The target is the bacterial 16S rRNA processing protein RimM.

Target sequence: MDSITLHCPITIKAKVTDELKAQLAAEVQEAIKKADMELQQIDFQAKRIMAEQAKIDAQGLISLRQQVEAEKQKRLDFKNHMTEKLKETAQLEIGAEIVQGNMQRVVTVNVGDDLHRIMSTEILLENGKIVAFRS

Starting binder sequence: SDEEEEELIEEIEEQIQIVVQVVNNKRQIKRLFRRLGDDDYDYDDDEDSSVRFFIFLFMQMIRILMRRLQ

Backbone model:
């Protein structure tokens, strides 16, 4: 037996363009907007629940308030993280390459093949189009 | 009364849409992290207490509304 068929990884990379930077910035800003909408929902629903809990048990109200503040802090931390990503995206150099994901391909490998090269295959994208295969 | 039951049904439907929106937000953010190459932030669905928290709020709201119907 001189060959075997394997699932081999492919790295997807994208070339940084003005269009890619604008798209990433828009997606990051949308994520911030969604976090704000979740904060609004937490505030609204928590106020209603806390009003009812106050009628039953003041100690349980303290625990509920702490839990609500912890969940709000998660969204605030996320927004801070996204704000930093927005700055990083703006600083990406045109022509640099970023990893966008991974795929697998089915490859028949033979005795004598360079396995490291086969496992290192990349697809380079530019504005959503494949512009190169590299290995 | 019938009016109270209609208000309960409308509230339940609204709360379900909120939970669905939160789940969808999480899926979209997960894809975004992949595109950014960002593995510093834990956003795993299996360990994400954020969705569970919204379900908790939903359950508490349902309990309050069910008490109003007696």
């Amino acid at each position: 037996m001189d060959s075997i068929t394997l699932h081999c990884p492919i790295t997807i990379k994208a070339k940084v363009t003005d269009e890619l930077k604008a798209q990433l910035a828009a997606e990051v800003q949308e994520a911030i907007k969604k976090a704000d909408m979740e904060l609004q929902q937490i505030d609204f629903q928590a106020k209603r629940i806390m009003a009812e809990q106050a009628k039953i048990d003041a100690q349980g109200l303290i625990s509920l308030r702490q839990q609500v503040e912890a969940e709000k802090q998660k969204r605030l931390d996320f927004k801070n993280h996204m704000t930093e990503k927005l700055k990083e995206t703006a600083q990406l150099e045109i022509g640099a390459e970023i990893v966008q994901g991974n795929m697998q391909r089915v490859v028949t490998v033979n005795v004598g093949d360079d396995l490291h090269r086969i496992m290192s295959t990349e697809i380079l994208l530019e504005n959503g189009k494949i512009v190169a295969f590299r290995s | 009364s019938d009016e109270e039951e209609e208000e309960l049904i409308e509230e339940i439907e609204e709360q379900i849409q909120i939970v669905v929106q939160v789940v969808n937000n999480k899926r979209q953010i997960k894809r975004l992290f992949r595109r950014l190459g960002d593995d510093d932030y834990d956003y795993d669905d299996d360990e994400d207490s954020s969705v569970r928290f919204f379900i908790f709020l939903f359950m508490q709201m349902i309990r309050i509304l069910m008490r109003r119907l007696q």

Nothing here was measured experimentally: all structures and effects on binding are computational predictions.

## Mutant 1

The binder mutations L36M, S49D and F53L are together predicted to impair binding severely. In the binder's second helix, F53 lies against target residues I42, Q67, V68 and E71, and the smaller leucine no longer reaches V68. Binder M36 still meets target K85, while D49 turns a hydrogen bond with target K74 into a salt bridge. Poorer filling at position 53 is therefore the likeliest cause. The starting design remains the parent sequence, the best so far and the basis for the next mutant.

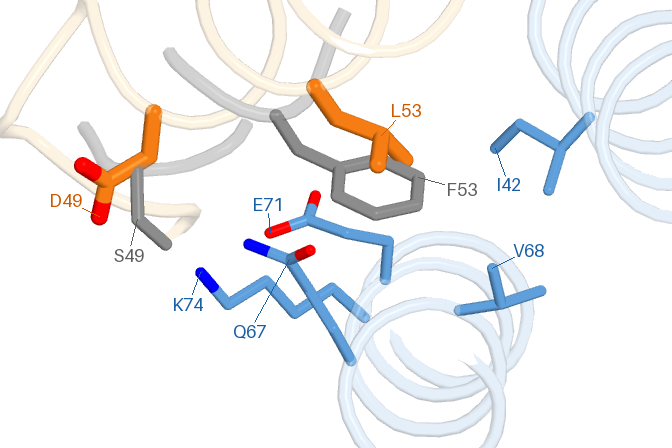
F53L and S49D beside target I42, Q67, V68, E71 and K74, with old side chains in gray, new ones in orange and target residues in blue. The close-ups each come from a single predicted structure, whose polar contacts are dashed; the text counts only contacts that most of the models share.

## Mutant 2

Combining I29A, Y41G and D48R leaves predicted binding about the same. In the binder's first helix, alanine at 29 keeps the contact with target F78. In the loop, glycine gives up Y41's packing against target F78 and H81 and its hydrogen bonds to the target backbone. Binder position 48 has no stable partner either way. The tyrosine thus seems dispensable, unless the other mutations compensate. None is kept.

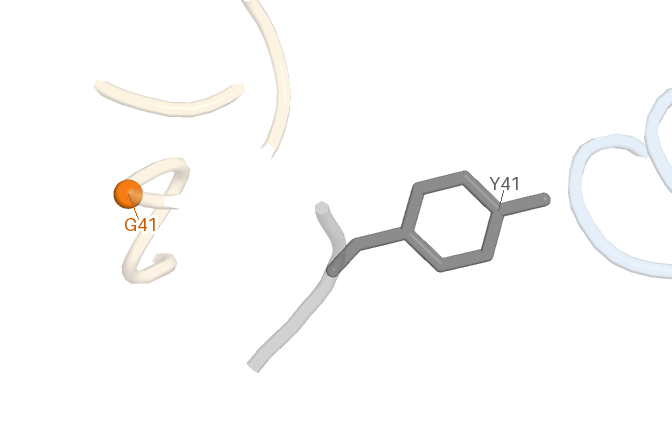
Y41G, with the old binder superimposed on the new pose.

## Mutant 3

F53W with L65W is predicted to impair binding greatly. Tryptophan at 53 retains target Q67, V68 and E71 but loses I42, and binder S50 and F56 let go of target R75 and L64, respectively. Binder position 65 loses only a faint contact with target R48. The larger ring probably fits poorly at 53, suggesting that aromatic character alone is insufficient. The parent sequence stays.

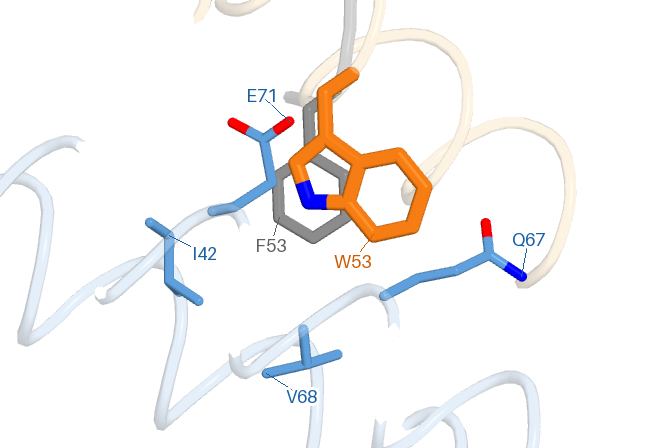
F53W among target I42, Q67, V68 and E71.

## Mutant 4

The pair E11I and F58H is predicted to impair binding. Isoleucine cannot form the salt bridge that binder E11 makes with target R48, and histidine loses F58's light touch on target Q45. A new salt bridge between binder K26 and target E38 apparently does not make up for these losses. Either mutation could be responsible, and both are dropped.

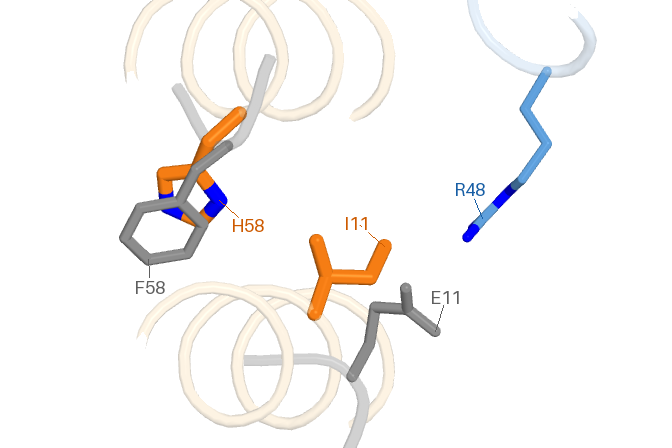
E11I and F58H, shown with target R48.

## Mutant 5

With S49H, F53K and Q60I, predicted binding is strongly impaired. Binder H49 loses the hydrogen bond to target K74, and K53 only grazes target E71, while I60 preserves the contact with target I49. A flexible, charged lysine is plausibly a poor substitute for a ring beside the target's nonpolar I42 and V68, even with a glutamate nearby. The parent sequence is retained.

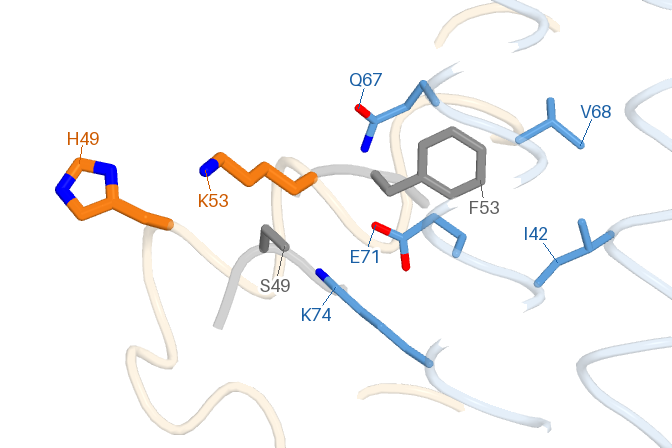
F53K and S49H with target I42, Q67, V68, E71 and K74.

## Mutant 6

R35I, Y41F and S50E have little net effect on predicted binding. Binder R35 forms a hydrogen bond to target Q23 and a salt bridge with target E27, whereas isoleucine merely brushes this region. Binder F41 keeps a ring against target F78 and H81. Binder E50 lies along target K74 and R75 but also approaches the like-charged target E38. Gains and losses may cancel, and nothing is carried forward.

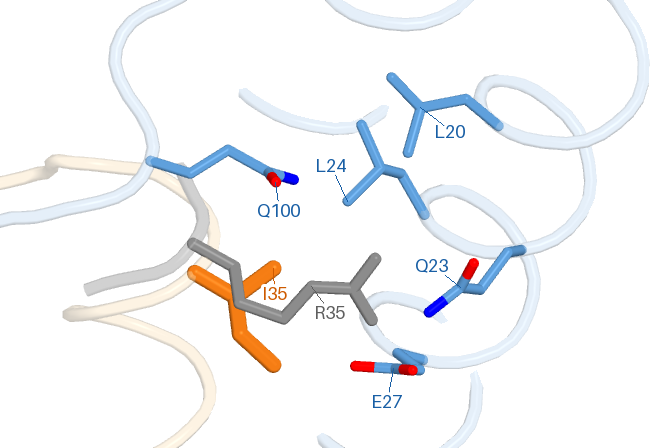
R35I near target L20, Q23, L24, E27 and Q100.

## Mutant 7

Together, R35L, Y43V and D46Y are predicted to improve binding. Binder D46 has no lasting target contact, but tyrosine in this second-helix position rests against target K74, R75 and F78. Binder L35 trades arginine's contacts for a backbone hydrogen bond with target Q100, and binder R31 takes over the salt bridge to target E27. V43 loses only a marginal contact with target F78.

The added aromatic packing is an attractive explanation, although Y46 is not tested alone. This mutant becomes the parent sequence.

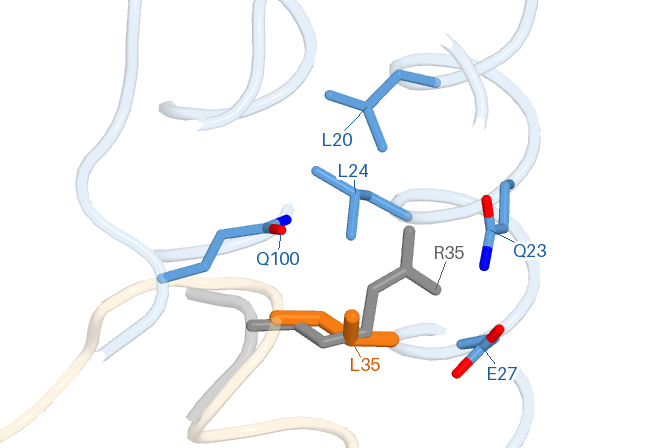
R35L near target L20, Q23, L24, E27 and Q100.

## Mutant 8

R31D, L32R and L35M, all in the binder's first helix, are predicted to impair binding sharply. D31 loses the salt bridge to target E27, R32 abandons leucine's packing against target E27 and V28, and M35 lacks the backbone hydrogen bond to target Q100. Reversing one charge and placing another at a nonpolar contact may both be costly. The mutations are discarded.

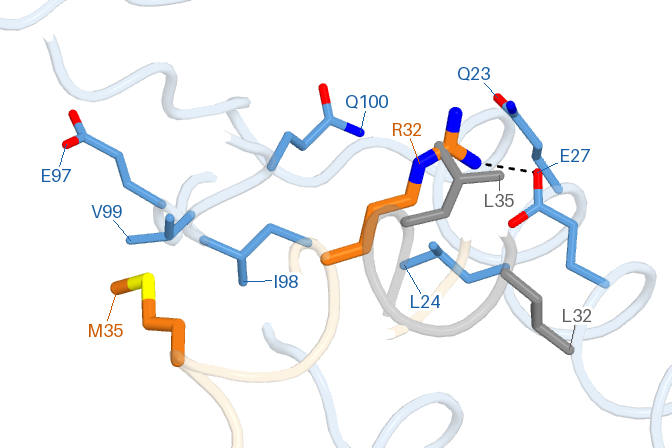
L35M and L32R with target Q23, L24, E27, E97, I98, V99 and Q100, the old binder overlaid on the new pose.

## Mutant 9

For E11Y, L32A and F54P, the prediction is much weaker binding. Binder Y11 gains packing against target R48, but A32 is too short to reach target V28. Proline removes F54's contacts with target E38, Q41 and I42 and, lacking a backbone amide hydrogen, may also distort the second helix. The parent sequence is unchanged.

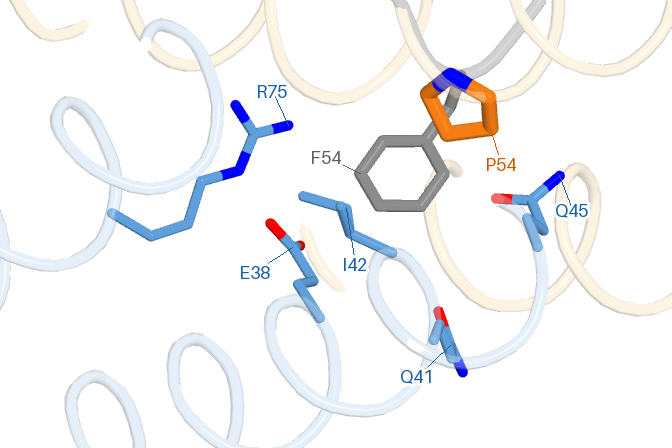
F54P with target E38, Q41, I42, Q45 and R75.

## Mutant 10

D45R and E47A are predicted to improve binding. Neither binder position holds a steady contact with the target before or after, and binder S49 even loses its hydrogen bond to target K74, so the contacts do not explain the gain. One possibility is less charge repulsion within the very acidic start of the binder's second helix. Both mutations join the parent sequence.

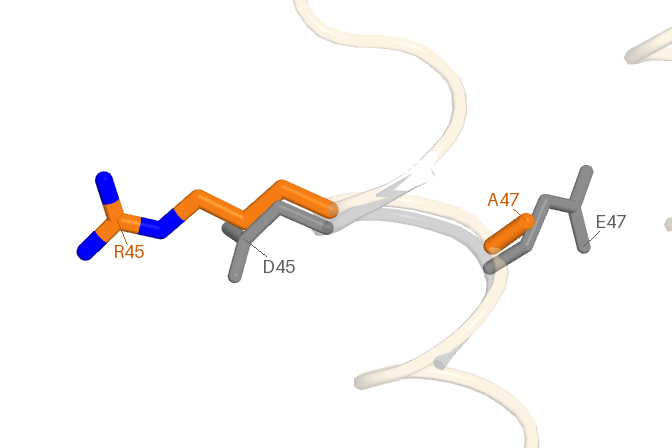
D45R and E47A, with no target residue near enough to draw.

## Mutant 11

After R31Q and R67K, predicted binding is essentially unchanged. Binder R31 forms a salt bridge with target E27, as does binder R67 with target E52, and neither replacement keeps a stable contact. These ion pairs may contribute little, as is common where water competes for the charges. Neither mutation is adopted.

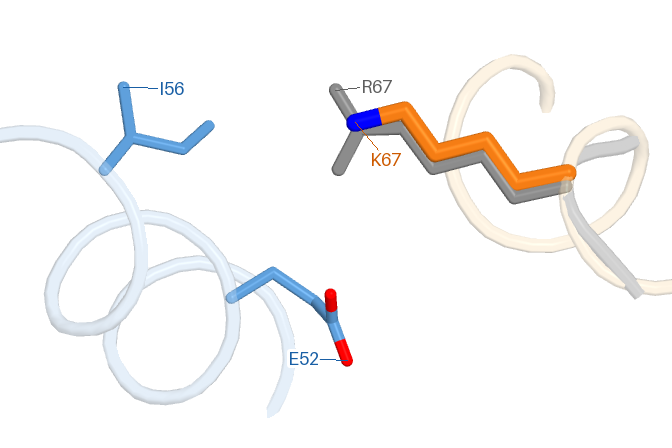
R67K beside target E52 and I56.

## Mutant 12

F33W, F53L and L57F are predicted to impair binding heavily. Binder W33 keeps target H81 and M82 but loses F78, and L53 keeps target I42 and E71 but loses Q67 and V68. Binder F57 adds a contact with target I42, yet a ring one helical turn from position 53 does not rescue the combination. The result echoes mutant 1, which shares F53L, and the parent sequence stands.

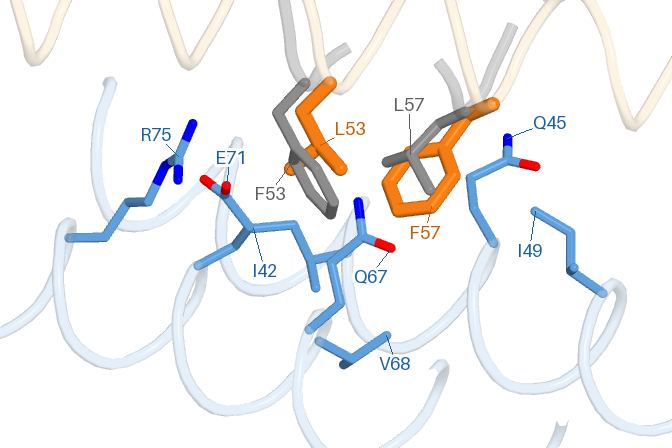
F53L and L57F among target I42, Q45, I49, Q67, V68, E71 and R75.

## Mutant 13

Introducing E11D and L36K is predicted to impair binding. In this parent sequence, binder position 11 has no persistent contact with either side chain. Binder L36, however, nestles against target L24, V28 and K85, whereas lysine loses V28 and only skims the others. A positive charge probably suits neither the nonpolar patch nor the neighboring target K85. Both mutations are set aside.

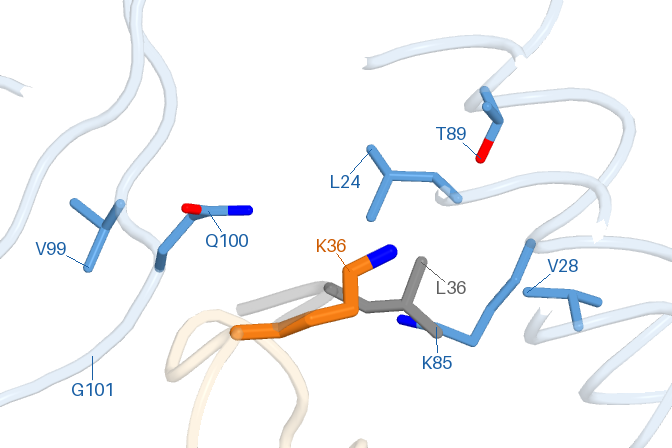
L36K with target L24, V28, K85, T89, V99, Q100 and G101.

## Mutant 14

L32I and L57I lead to impaired predicted binding. Binder I32 still meets target E27 but shifts from target V28 to A31, while I57 keeps leucine's partners, target Q45 and I49. Isoleucine branches closer to the backbone and favors helices less than leucine, so shape at 32 or helix stability at either site may matter. The parent sequence keeps both leucines.

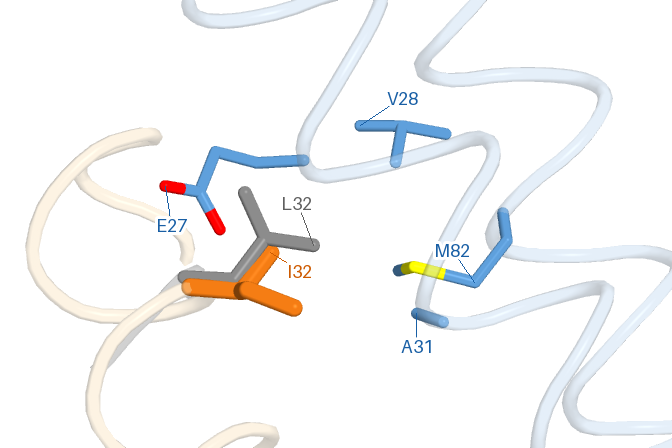
L32I beside target E27, V28, A31 and M82.

## Mutant 15

Pairing L35F with F53T is predicted to impair binding by a wide margin. Binder F35 spreads across target L20, Q23, L24, E27 and Q100. Binder T53 gains hydrogen bonds to target E71 and R75 but loses the ring's contacts with target Q67 and V68. The new interactions seemingly cannot replace phenylalanine's fit at 53, and neither mutation is retained.

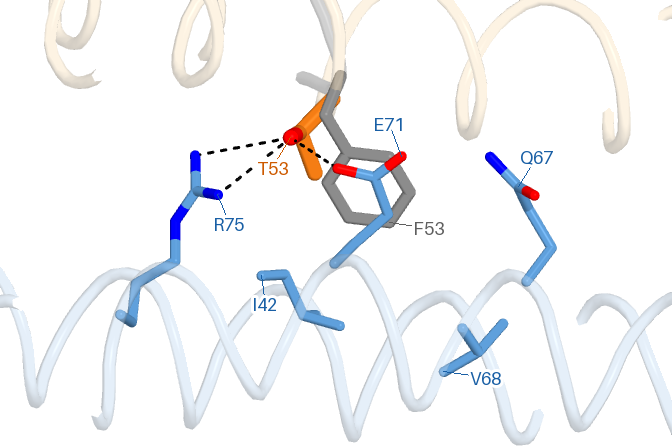
F53T among target I42, Q67, V68, E71 and R75.

## Mutant 16

Y46L, F53R and F54A bring a large predicted loss of binding. Binder R53 makes hydrogen bonds to target Q67 and a salt bridge with target E71, but it leaves target I42 and V68 and approaches the positive target K74. Binder A54 loses F54's contacts, and L46 keeps target F78 without K74. Removing so much aromatic surface likely outweighs the polar gains. The parent sequence remains in place.

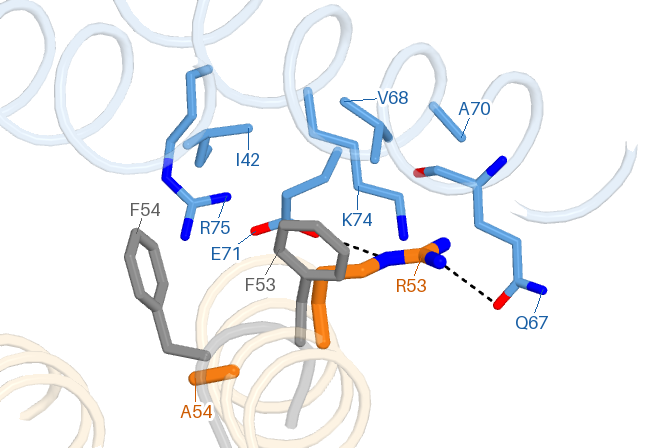
F53R and F54A with target I42, Q67, V68, A70, E71, K74 and R75.

## Mutant 17

N25E and L65F are predicted to leave binding much as it is. Binder E25 maintains the contact with target K34, although its charge now sits near the acidic target E38. Binder position 65 only grazes target R48, whether it is leucine or phenylalanine. Both sites appear tolerant of these mutations, which are not carried forward.

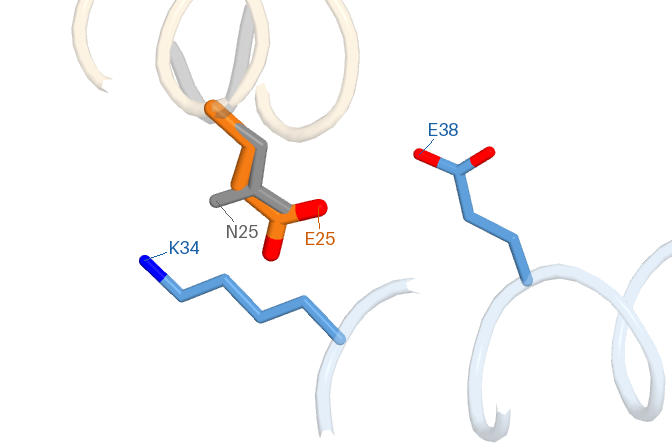
N25E beside target K34 and E38.

## What RimM wants from a binder

The best design overall is mutant 10, which carries R35L, Y43V, D45R, D46Y and E47A and is predicted to bind far better than the starting design, with a confidently modelled interface.

Final binder sequence: SDEEEEELIEEIEEQIQIVVQVVNNKRQIKRLFRLLGDDDYDVDRYADSSVRFFIFLFMQMIRILMRRLQ

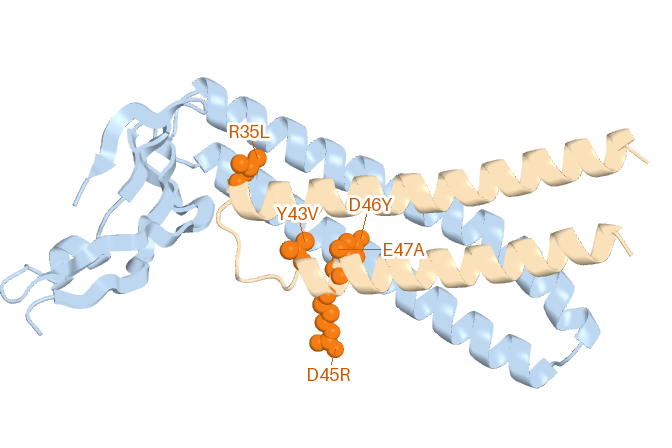
The whole final complex, with the target in pale blue, the binder in pale orange and side chains that differ from the start as orange spheres.

The predictions most consistently favor phenylalanine at binder position 53, against target I42, Q67, V68 and E71. Every mutant that replaces it, whether with a smaller, larger, polar or charged residue, fares far worse, although each also carries other mutations. With less direct support, they favor binder F54 against target E38, Q41 and I42, and binder L57 against target Q45 and I49.

In the binder's first helix, the predictions favor leucines at 32 and 36 around target V28, with F33 against target F78, H81 and M82. The predicted gains come with a tyrosine at 46 that reaches target K74 and F78, introduced alongside L35 and V43, and with fewer acidic residues at the start of the second helix.

The binder's loop tyrosine at 41 and the salt bridges from binder R31 and R67 appear more negotiable. The changes to avoid, according to the predictions, are charges at binder positions 32, 36 and 53, proline or alanine at 54, and trading well-fitted nonpolar packing for extra hydrogen bonds or salt bridges.